# Fitting a helical minibinder to a Bdellovibrio protein

The surface that the binder covers is a largely hydrophobic face built from neighbouring helices, with charged residues around its rim and loops to one side. It belongs to an HTH cro/C1-type domain-containing protein from an unclassified Bdellovibrio, and the sequence used may be just one domain. All structures and binding outcomes here come from computation, not measurement.

Target sequence: MFQELSGEAFALPSPIKQKELSMIQPIHIGSYPDYRDFLKEKFVAEKTKKYSFSLQFCADRLHVSKTFVKLVFDKKRHFSMDTLPRLWDLFKLSDKERLHLTFLFCHTISDSDLLKHQFEVIMRNVQNETLVVPAVTEVP

The starting design, a minibinder of 64 residues: MKFSKKYIKLRKKAQKLATEIIKETLSNDKPSEEQWKKLLKKFQELFDTLEEAIEELKKQLKQQ

Co-folded model of the target and the binder:
Amino acid sequence: MFQELSGEAFALPSPIKQKELSMIQPIHIGSYPDYRDFLKEKFVAEKTKKYSFSLQFCADRLHVSKTFVKLVFDKKRHFSMDTLPRLWDLFKLSDKERLHLTFLFCHTISDSDLLKHQFEVIMRNVQNETLVVPAVTEVP
Amino acid sequence: MKFSKKYIKLRKKAQKLATEIIKETLSNDKPSEEQWKKLLKKFQELFDTLEEAIEELKKQLKQQ
Repeated sequence: MFQELSGEAFALPSPIKQKELSMIQPIHIGSYPDYRDFLKEKFVAEKTKKYSFSLQFCADRLHVSKTFVKLVFDKKRHFSMDTLPRLWDLFKLSDKERLHLTFLFCHTISDSDLLKHQFEVIMRNVQNETLVVPAVTEVP
Repeated sequence: MKFSKKYIKLRKKAQKLATEIIKETLSNDKPSEEQWKKLLKKFQELFDTLEEAIEELKKQLKQQ
């Protein structure tokens, strides 16, 4: 079953509109938090439940150093994509949360506003629980 | 504006990958941990495909 997304994204259905590409500039990226902020919130929540949920505990489960975890939380470094499954397990993320974190990670590490916009469209589709990602409309 | 055949192919591939990821995770059958690990490869492929599509689009813009 096919549903059209909001149209805020750099994305195309079959070519139904063909306009100047300058109109596809990303509108904004500030509405999606950095995945590291999401992770910090999860960390605080888990530590509140169990004091043993320390930075060292996270580092051991993620197979990285405690210093590296702190650098990531301070927004000075990024986890690799290969670390994501360990993050899903560490925070016992639901299926929807796993999708959200992973697309948010992709969004955060993208160094192009056009690419960030694509992940914003996909995340909205996930948030709306649409199982089929429609062809994303070129904004033009 | 007409998009190149390469761009259109990359967009279709990206749409298919994103749809597969979402279907395999949010359908009635919850993915196993092994299925999630396989899905990670699809995430990487989706990222790479979208990145390539954006580069193709930028190339088309420079040829205007």

Helix 2 of the binder lays Trp36, Leu40, Phe43, Leu46, Phe47, Leu50 and Ile54 along this face. Helix 1 adds Ile21, Ile22, Thr25 and Leu26, while its Gln15 hydrogen-bonds to the backbone of target Val133. Each new design is made from, and compared with, the best so far, called the working design.

## Contacts along both helices

Relative to the working design, Arg11His greatly weakens the predicted association with the target. In helix 1, the arginine only grazes target Ala135 and Val136, yet with histidine the binder cannot be placed reliably. Such marginal contacts do not explain so large a loss.

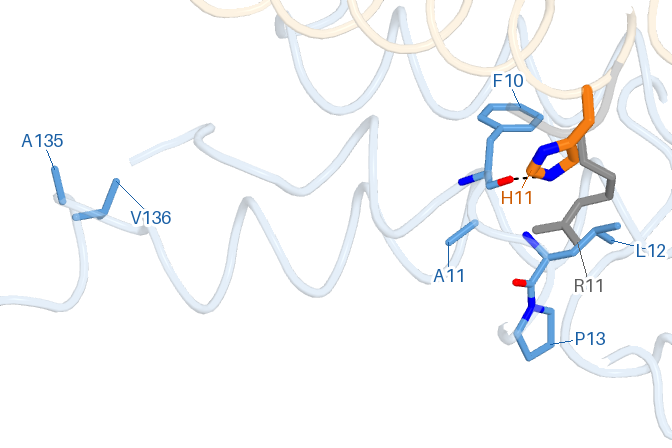
Arg11His near target Phe10, Leu12, Ala135 and Val136, with the old side chain gray, the new one orange and target residues blue. Here and below, any dashes link polar atoms that lie close in one sampled model; a bond that most other predictions lack is treated as absent in the text.

Modelled binding after Leu50Met moves sharply downward. The leucine in helix 2 rests against target Leu115, Gln118 and Phe119; methionine keeps these partners and also reaches Ile122. A compact, branched side chain may fit here better than a longer, flexible one. Touching more of the target is not necessarily an advantage.

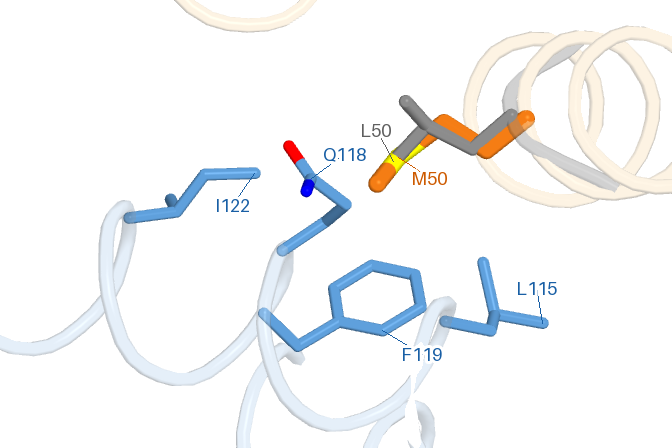
Leu50Met among target Leu115, Gln118, Phe119 and Ile122.

The predicted consequence of Glu51Ile is much weaker binding. This helix 2 glutamate lies against target Leu115, close to the like charge of target Asp111. Isoleucine keeps the packing and removes the repulsion, but the binder shifts and its Glu33 loses a salt bridge to target Arg98. A β-branched hydrophobe may be a poor match for this charged rim.

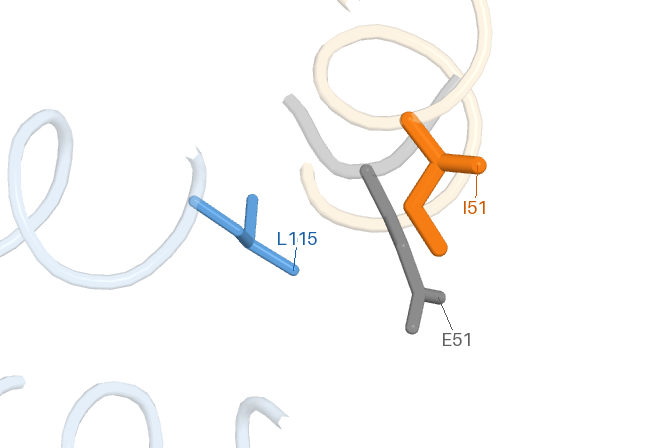
Glu51Ile beside target Leu115.

With Glu33His, the binder is expected to bind more weakly than the working design. Glu33, at the start of helix 2, pairs with target Arg98 while sitting near target Asp89. Histidine makes no lasting contact, which suggests that the salt bridge is worth more than the neighbouring repulsion costs.

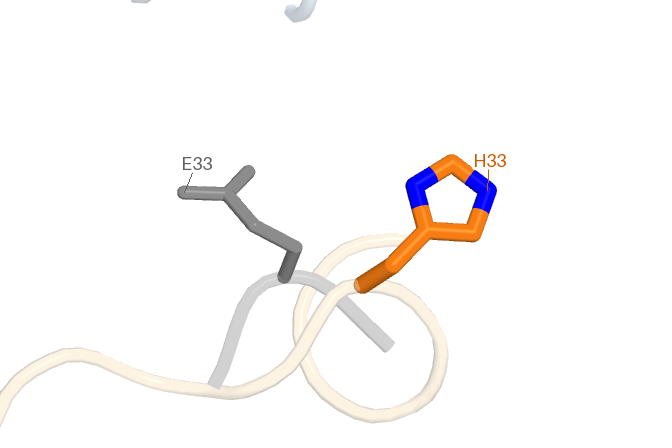
Glu33His, with the old binder laid onto the new pose and no target residue near enough to draw.

Compared with the working design, Leu46Met greatly weakens the computed association. The leucine, midway along helix 2, contacts target Phe103, whereas the methionine design finds no dependable binding position. Both side chains are hydrophobic, so shape or flexibility may be the difference.

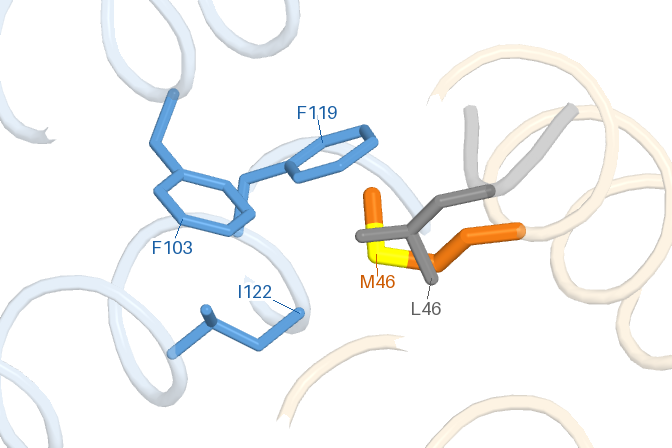
Leu46Met near target Phe103, Phe119 and Ile122.

After Lys23Phe, predicted binding falls steeply. The lysine in helix 1 only brushes target Leu131, and with phenylalanine the arrangement of the complex becomes uncertain. The contacts offer no clear cause, although an aromatic ring may be poorly suited to a peripheral position.

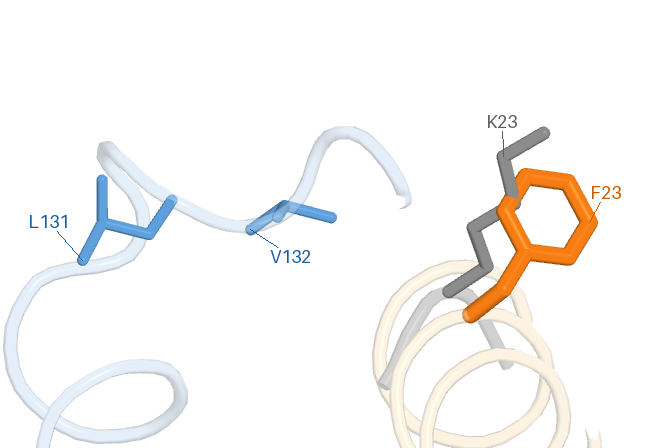
Lys23Phe beside target Leu131 and Val132.

The modelled result of Ser27Ile/Phe43Lys/Glu51Met is greatly weakened binding. Beforehand, binder Ser27 has no stable partner, Glu51 meets target Leu115, and Phe43 nestles among target Leu99, Thr102 and Phe103. Afterwards no trustworthy pose emerges. Putting a lysine charge into that hydrophobic patch is a plausible cause, but the other substitutions may contribute.

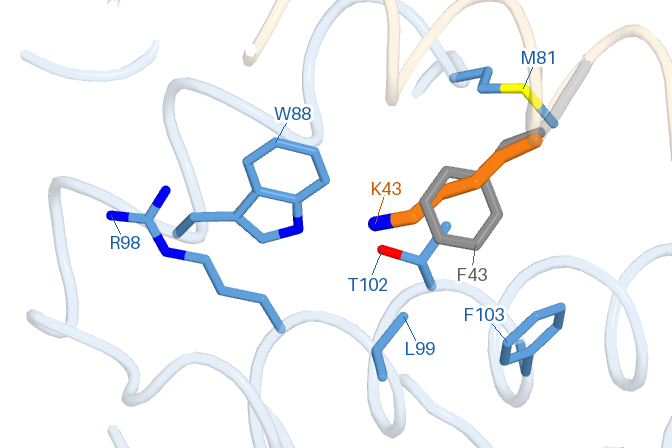
Phe43Lys, laid onto the earlier design's pose, among target Trp88, Leu99, Thr102 and Phe103.

## Helix 2 and the patch around target Leu115

The Arg11His/Phe47Tyr/Ile54Val design is predicted to bind more strongly than the working design. Binder His11 now lies against target Leu12 and Val136. Tyr47 retains the phenylalanine's contacts with target Cys106, Ile109, Leu115 and Phe119 while adding a hydroxyl, and the smaller Val54 still covers target Leu114 and Leu115. The pose also shifts, and no single substitution can take the credit. Notice that Arg11His was very unfavorable alone, so its effect seems to depend on context. All three substitutions are carried forward.

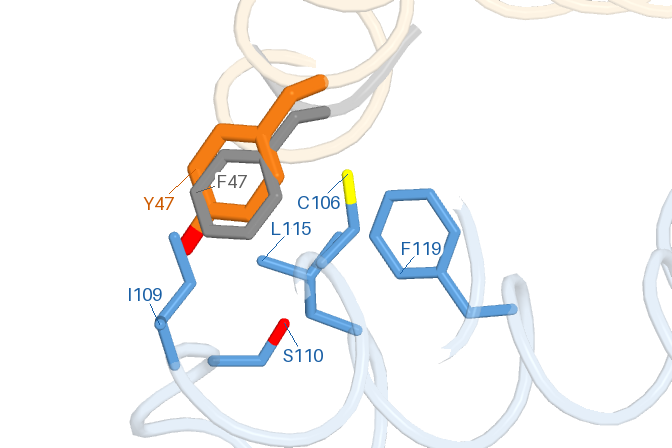
Phe47Tyr among target Cys106, Ile109, Ser110, Leu115 and Phe119.

Against this new working design, Ile8Lys/Gln44Asn/Lys58Arg weakens the predicted association. Binder position 8 has no persistent contact either way, Asn44 still meets target Met81, and Arg58 preserves a hydrogen bond to target Ser112. The losses appear elsewhere as the binder moves, including the hydrogen bond from its Trp36 to target Asp95 and the packing of its Leu40 against target Leu84. These indirect changes may account for the decline.

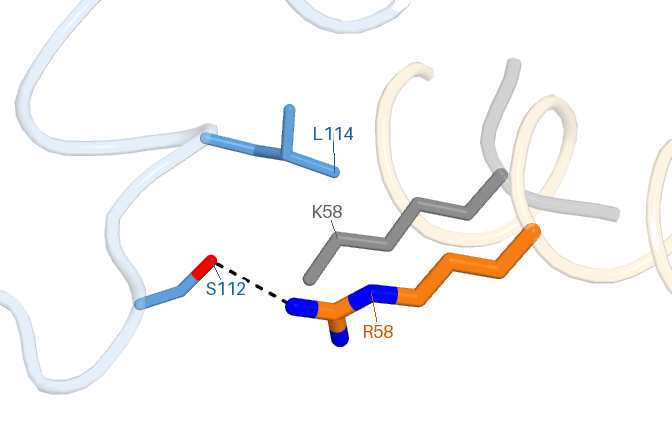
Lys58Arg beside target Ser112 and Leu114.

## The end of helix 1 and the hydrophobic face

Computed binding after Leu26Tyr moves upward. Near the end of helix 1, leucine contacts only target Leu99. Tyrosine keeps that contact and extends to target Leu12, Lys96 and Val126, while a shift brings binder Thr25 against target Asp95. A broad ring with a polar tip probably suits this border, where it can cover hydrophobic surface and still face water. Tyr26 joins the working design.

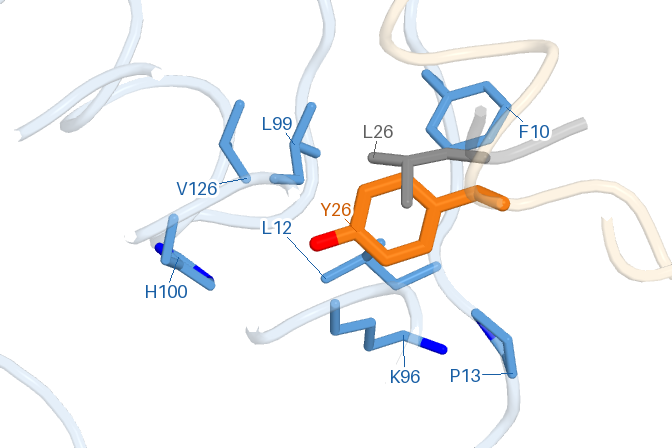
Leu26Tyr among target Leu12, Lys96, Leu99 and Val126.

The expected consequence of Phe3Tyr/Lys12Glu/Leu50Phe is weaker binding. Binder position 3 loses a faint contact with target Val136, and position 12 has no steady partner before or after. Phe50 adds target Leu115 and Ile122 to the leucine's Gln118 and Phe119, but binder Ile21 parts from target Phe103. The effect of Phe50 is not isolated, though it echoes Leu50Met: a side chain that reaches further here may disturb nearby packing.

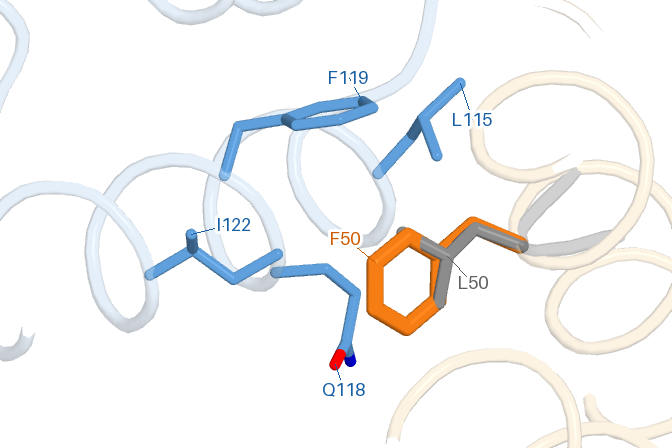
Leu50Phe, with the old binder laid onto the new pose, among target Leu115, Gln118, Phe119 and Ile122.

With Glu33Asp/Leu46Gln/Tyr47Phe, the binder is modelled to bind far more weakly than the working design. The shorter Asp33 loses the salt bridge to target Arg98 yet stays near target Asp89, keeping the repulsion without the attraction. Gln46, like the leucine, skims target Phe103, Phe119 and Ile122, but brings a polar amide to these oily neighbours. Phe47 keeps the tyrosine's partners. The first two changes look chemically costly, although their shares cannot be separated from the third.

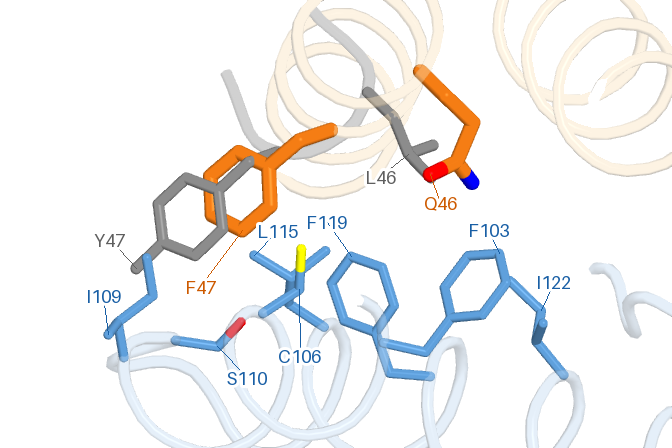
Tyr47Phe and Leu46Gln near target Phe103, Cys106, Ile109, Leu115 and Phe119.

Relative to the working design, Leu40Gln/Phe43Leu/Leu46Phe severely weakens the modelled association. Binder Leu40 had been seated among target Met81, Leu84, Pro85 and Trp88, Phe43 against target Leu99, Thr102 and Phe103, and Leu46 at the fringe of that patch. The new design has no convincing placement. Changing polarity and size together along the middle of helix 2 probably spoils the fit.

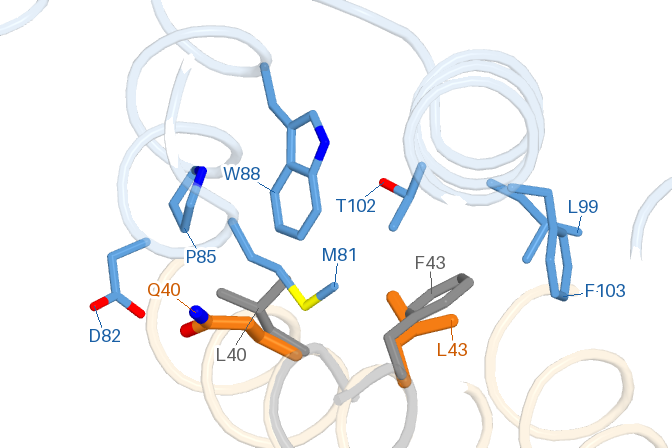
Phe43Leu and Leu40Gln, laid onto the earlier design's pose, near target Met81, Pro85, Trp88, Leu99 and Phe103.

After Leu57Tyr, predicted binding moves neither clearly up nor down. Late in helix 2, leucine scarcely reaches target Leu114, whereas tyrosine settles against it. As the pose adjusts, binder Tyr47 gains target Ser110, but binder His11 loses a hydrogen bond to target Gln118. Gains and losses may cancel, and the working design keeps Leu57.

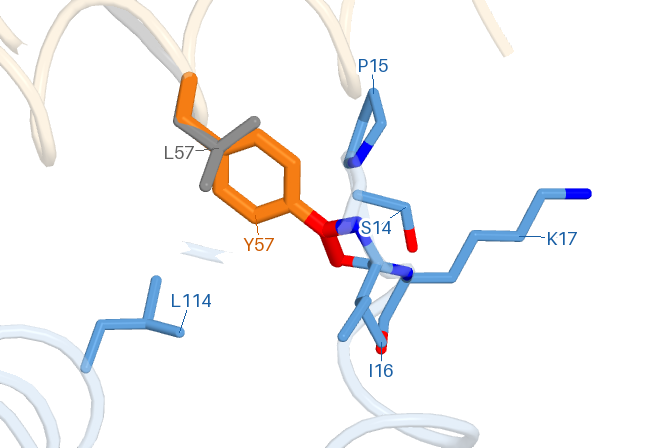
Leu57Tyr, with the old binder laid onto the new pose, near target Pro15, Ile16 and Leu114.

## The rim around target Asp82, Asp95 and Asp111

The computed result of Lys12Glu/Leu40Tyr/Gln44Met is much weaker binding. Binder position 12 still lacks a partner, and Met44 meets target Met81 as glutamine did. Tyr40 trades target Leu84 for Asp82 and hydrogen-bonds to the backbone of Met81 and Asp82. Despite these bonds, the larger ring may displace the binder: the pose shifts, and its His11 no longer bonds to target Gln118. The contacts alone do not explain the size of the loss.

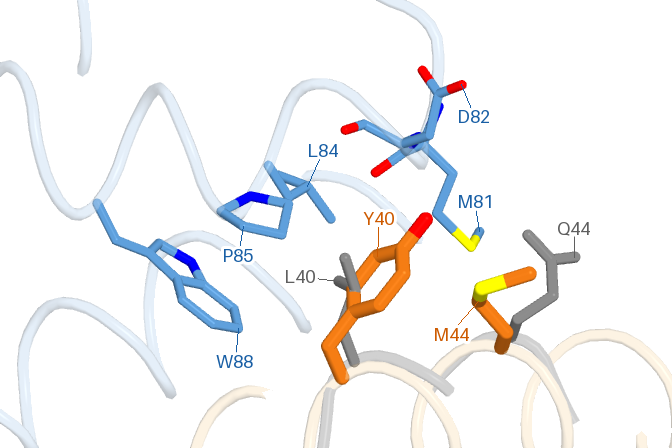
Leu40Tyr and Gln44Met beside target Met81, Asp82, Leu84, Pro85 and Trp88.

The Pro31Leu/Gln44Lys/Glu51Lys design is expected to bind more strongly than the working design. In the loop between the binder's helices, proline hardly reaches target Asp95, while Leu31 packs against it and forms a backbone hydrogen bond. Unlike proline, leucine has a backbone NH to donate. Binder Lys44 keeps target Met81 and adds a salt bridge to Asp82; binder Lys51 keeps target Leu115 and adds one to Asp111.

Lysine plausibly suits both sites because its hydrocarbon stem can lie on a hydrophobic residue while its charged tip reaches an aspartate. Isoleucine at position 51 offered only the packing. The binder also shifts, bringing its Thr19 to target Val132 and Val133. The gain belongs to the set, and all three substitutions are carried forward.

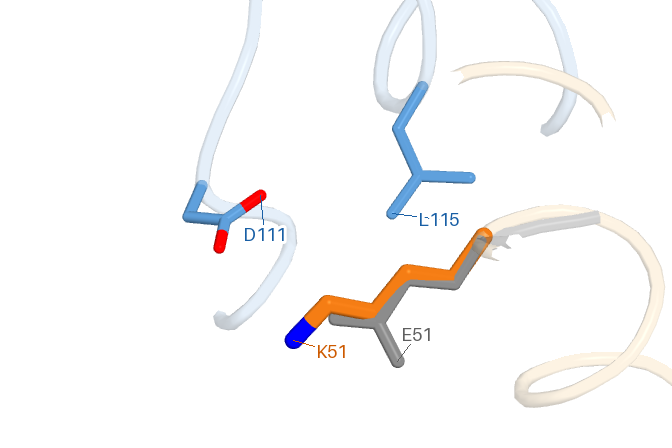
Glu51Lys, with the old binder laid onto the new pose, beside target Asp111 and Leu115.

## Helix 1 and the target's C-terminal stretch

Compared with the working design, Ile22Val leaves the predicted association about the same. Isoleucine contacts target Val126 and Leu131; the smaller valine, in a shifted pose, contacts Val126 and Phe103. Binder His11 and Gln15 lose contacts along the target's C-terminal stretch, while binder Tyr26 gains packing against target Val126. Either branched hydrophobe seems acceptable, and Ile22 stays.

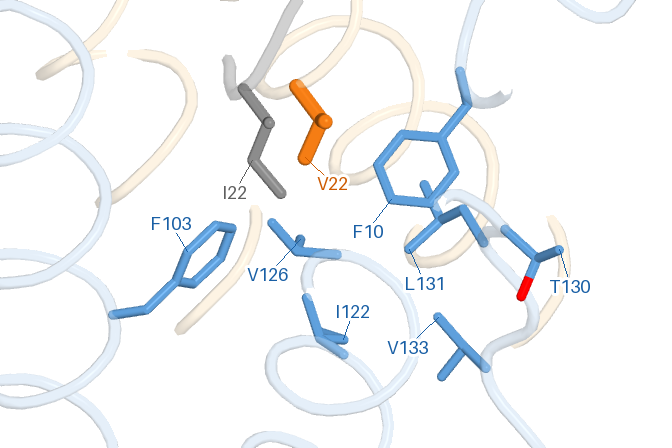
Ile22Val among target Phe103, Ile122, Val126 and Leu131.

Modelled binding after Ala18Val holds roughly level. Alanine touches target Ile122 and Val133, and valine keeps only Ile122. With the accompanying shift, binder Phe3 leaves target Thr137 for Pro15 and Ile16, and binder His11 leaves target Ala135 and Val136. These peripheral contacts appear exchangeable, and the working design retains Ala18.

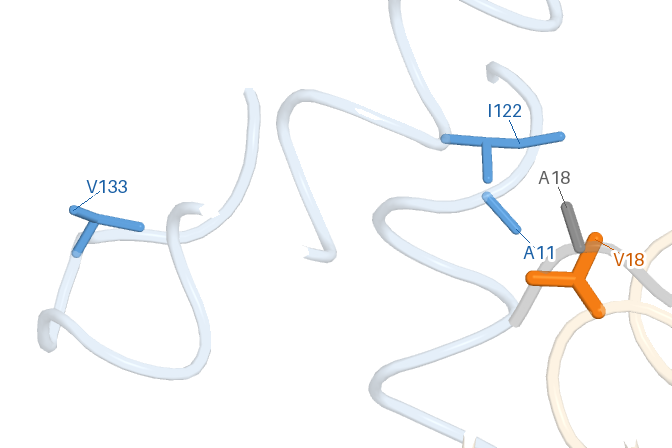
Ala18Val near target Ala11, Ile122 and Val133.

## The interface as a whole

The best design overall carries Arg11His/Leu26Tyr/Pro31Leu/Gln44Lys/Phe47Tyr/Glu51Lys/Ile54Val. It is predicted to bind far better than the starting design, and its interface is modelled with confidence.

Final sequence: MKFSKKYIKLHKKAQKLATEIIKETYSNDKLSEEQWKKLLKKFKELYDTLKEAVEELKKQLKQQ

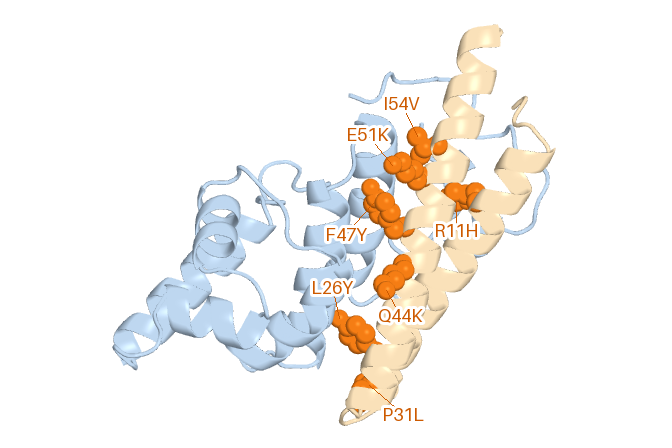
The whole final complex, with the target pale blue, the binder pale orange and side chains that differ from the start as orange spheres.

The predictions favor a binder with a closely fitted hydrophobic stripe along helix 2: aromatic rings at positions 36, 43 and 47, leucines at 40, 46 and 50, and a small branched residue at 54. This stripe covers the target from Trp88 through Leu99 and Phe103 to Leu115 and Phe119. On helix 1, they favor small or branched hydrophobes at 18 and 22 and tyrosine at 26, the only substitution shown to improve predicted binding by itself.

Around the stripe, they favor complementary polar groups. Binder Glu33 pairs with target Arg98, lysines at 44 and 51 face target Asp82 and Asp111, and the backbone at 31 bonds to target Asp95, with the last three supported only as a group.

They disfavor methionine at binder positions 46 and 50, isoleucine at 51, phenylalanine at 23, and loss of the salt bridge at 33. Less directly, the combined substitutions warn against polar or resized side chains at 40, 43 and 46, and against a bulky ring at 50. For this target, the predictions favor preserving the shape of the hydrophobic core and adding contacts at its rim.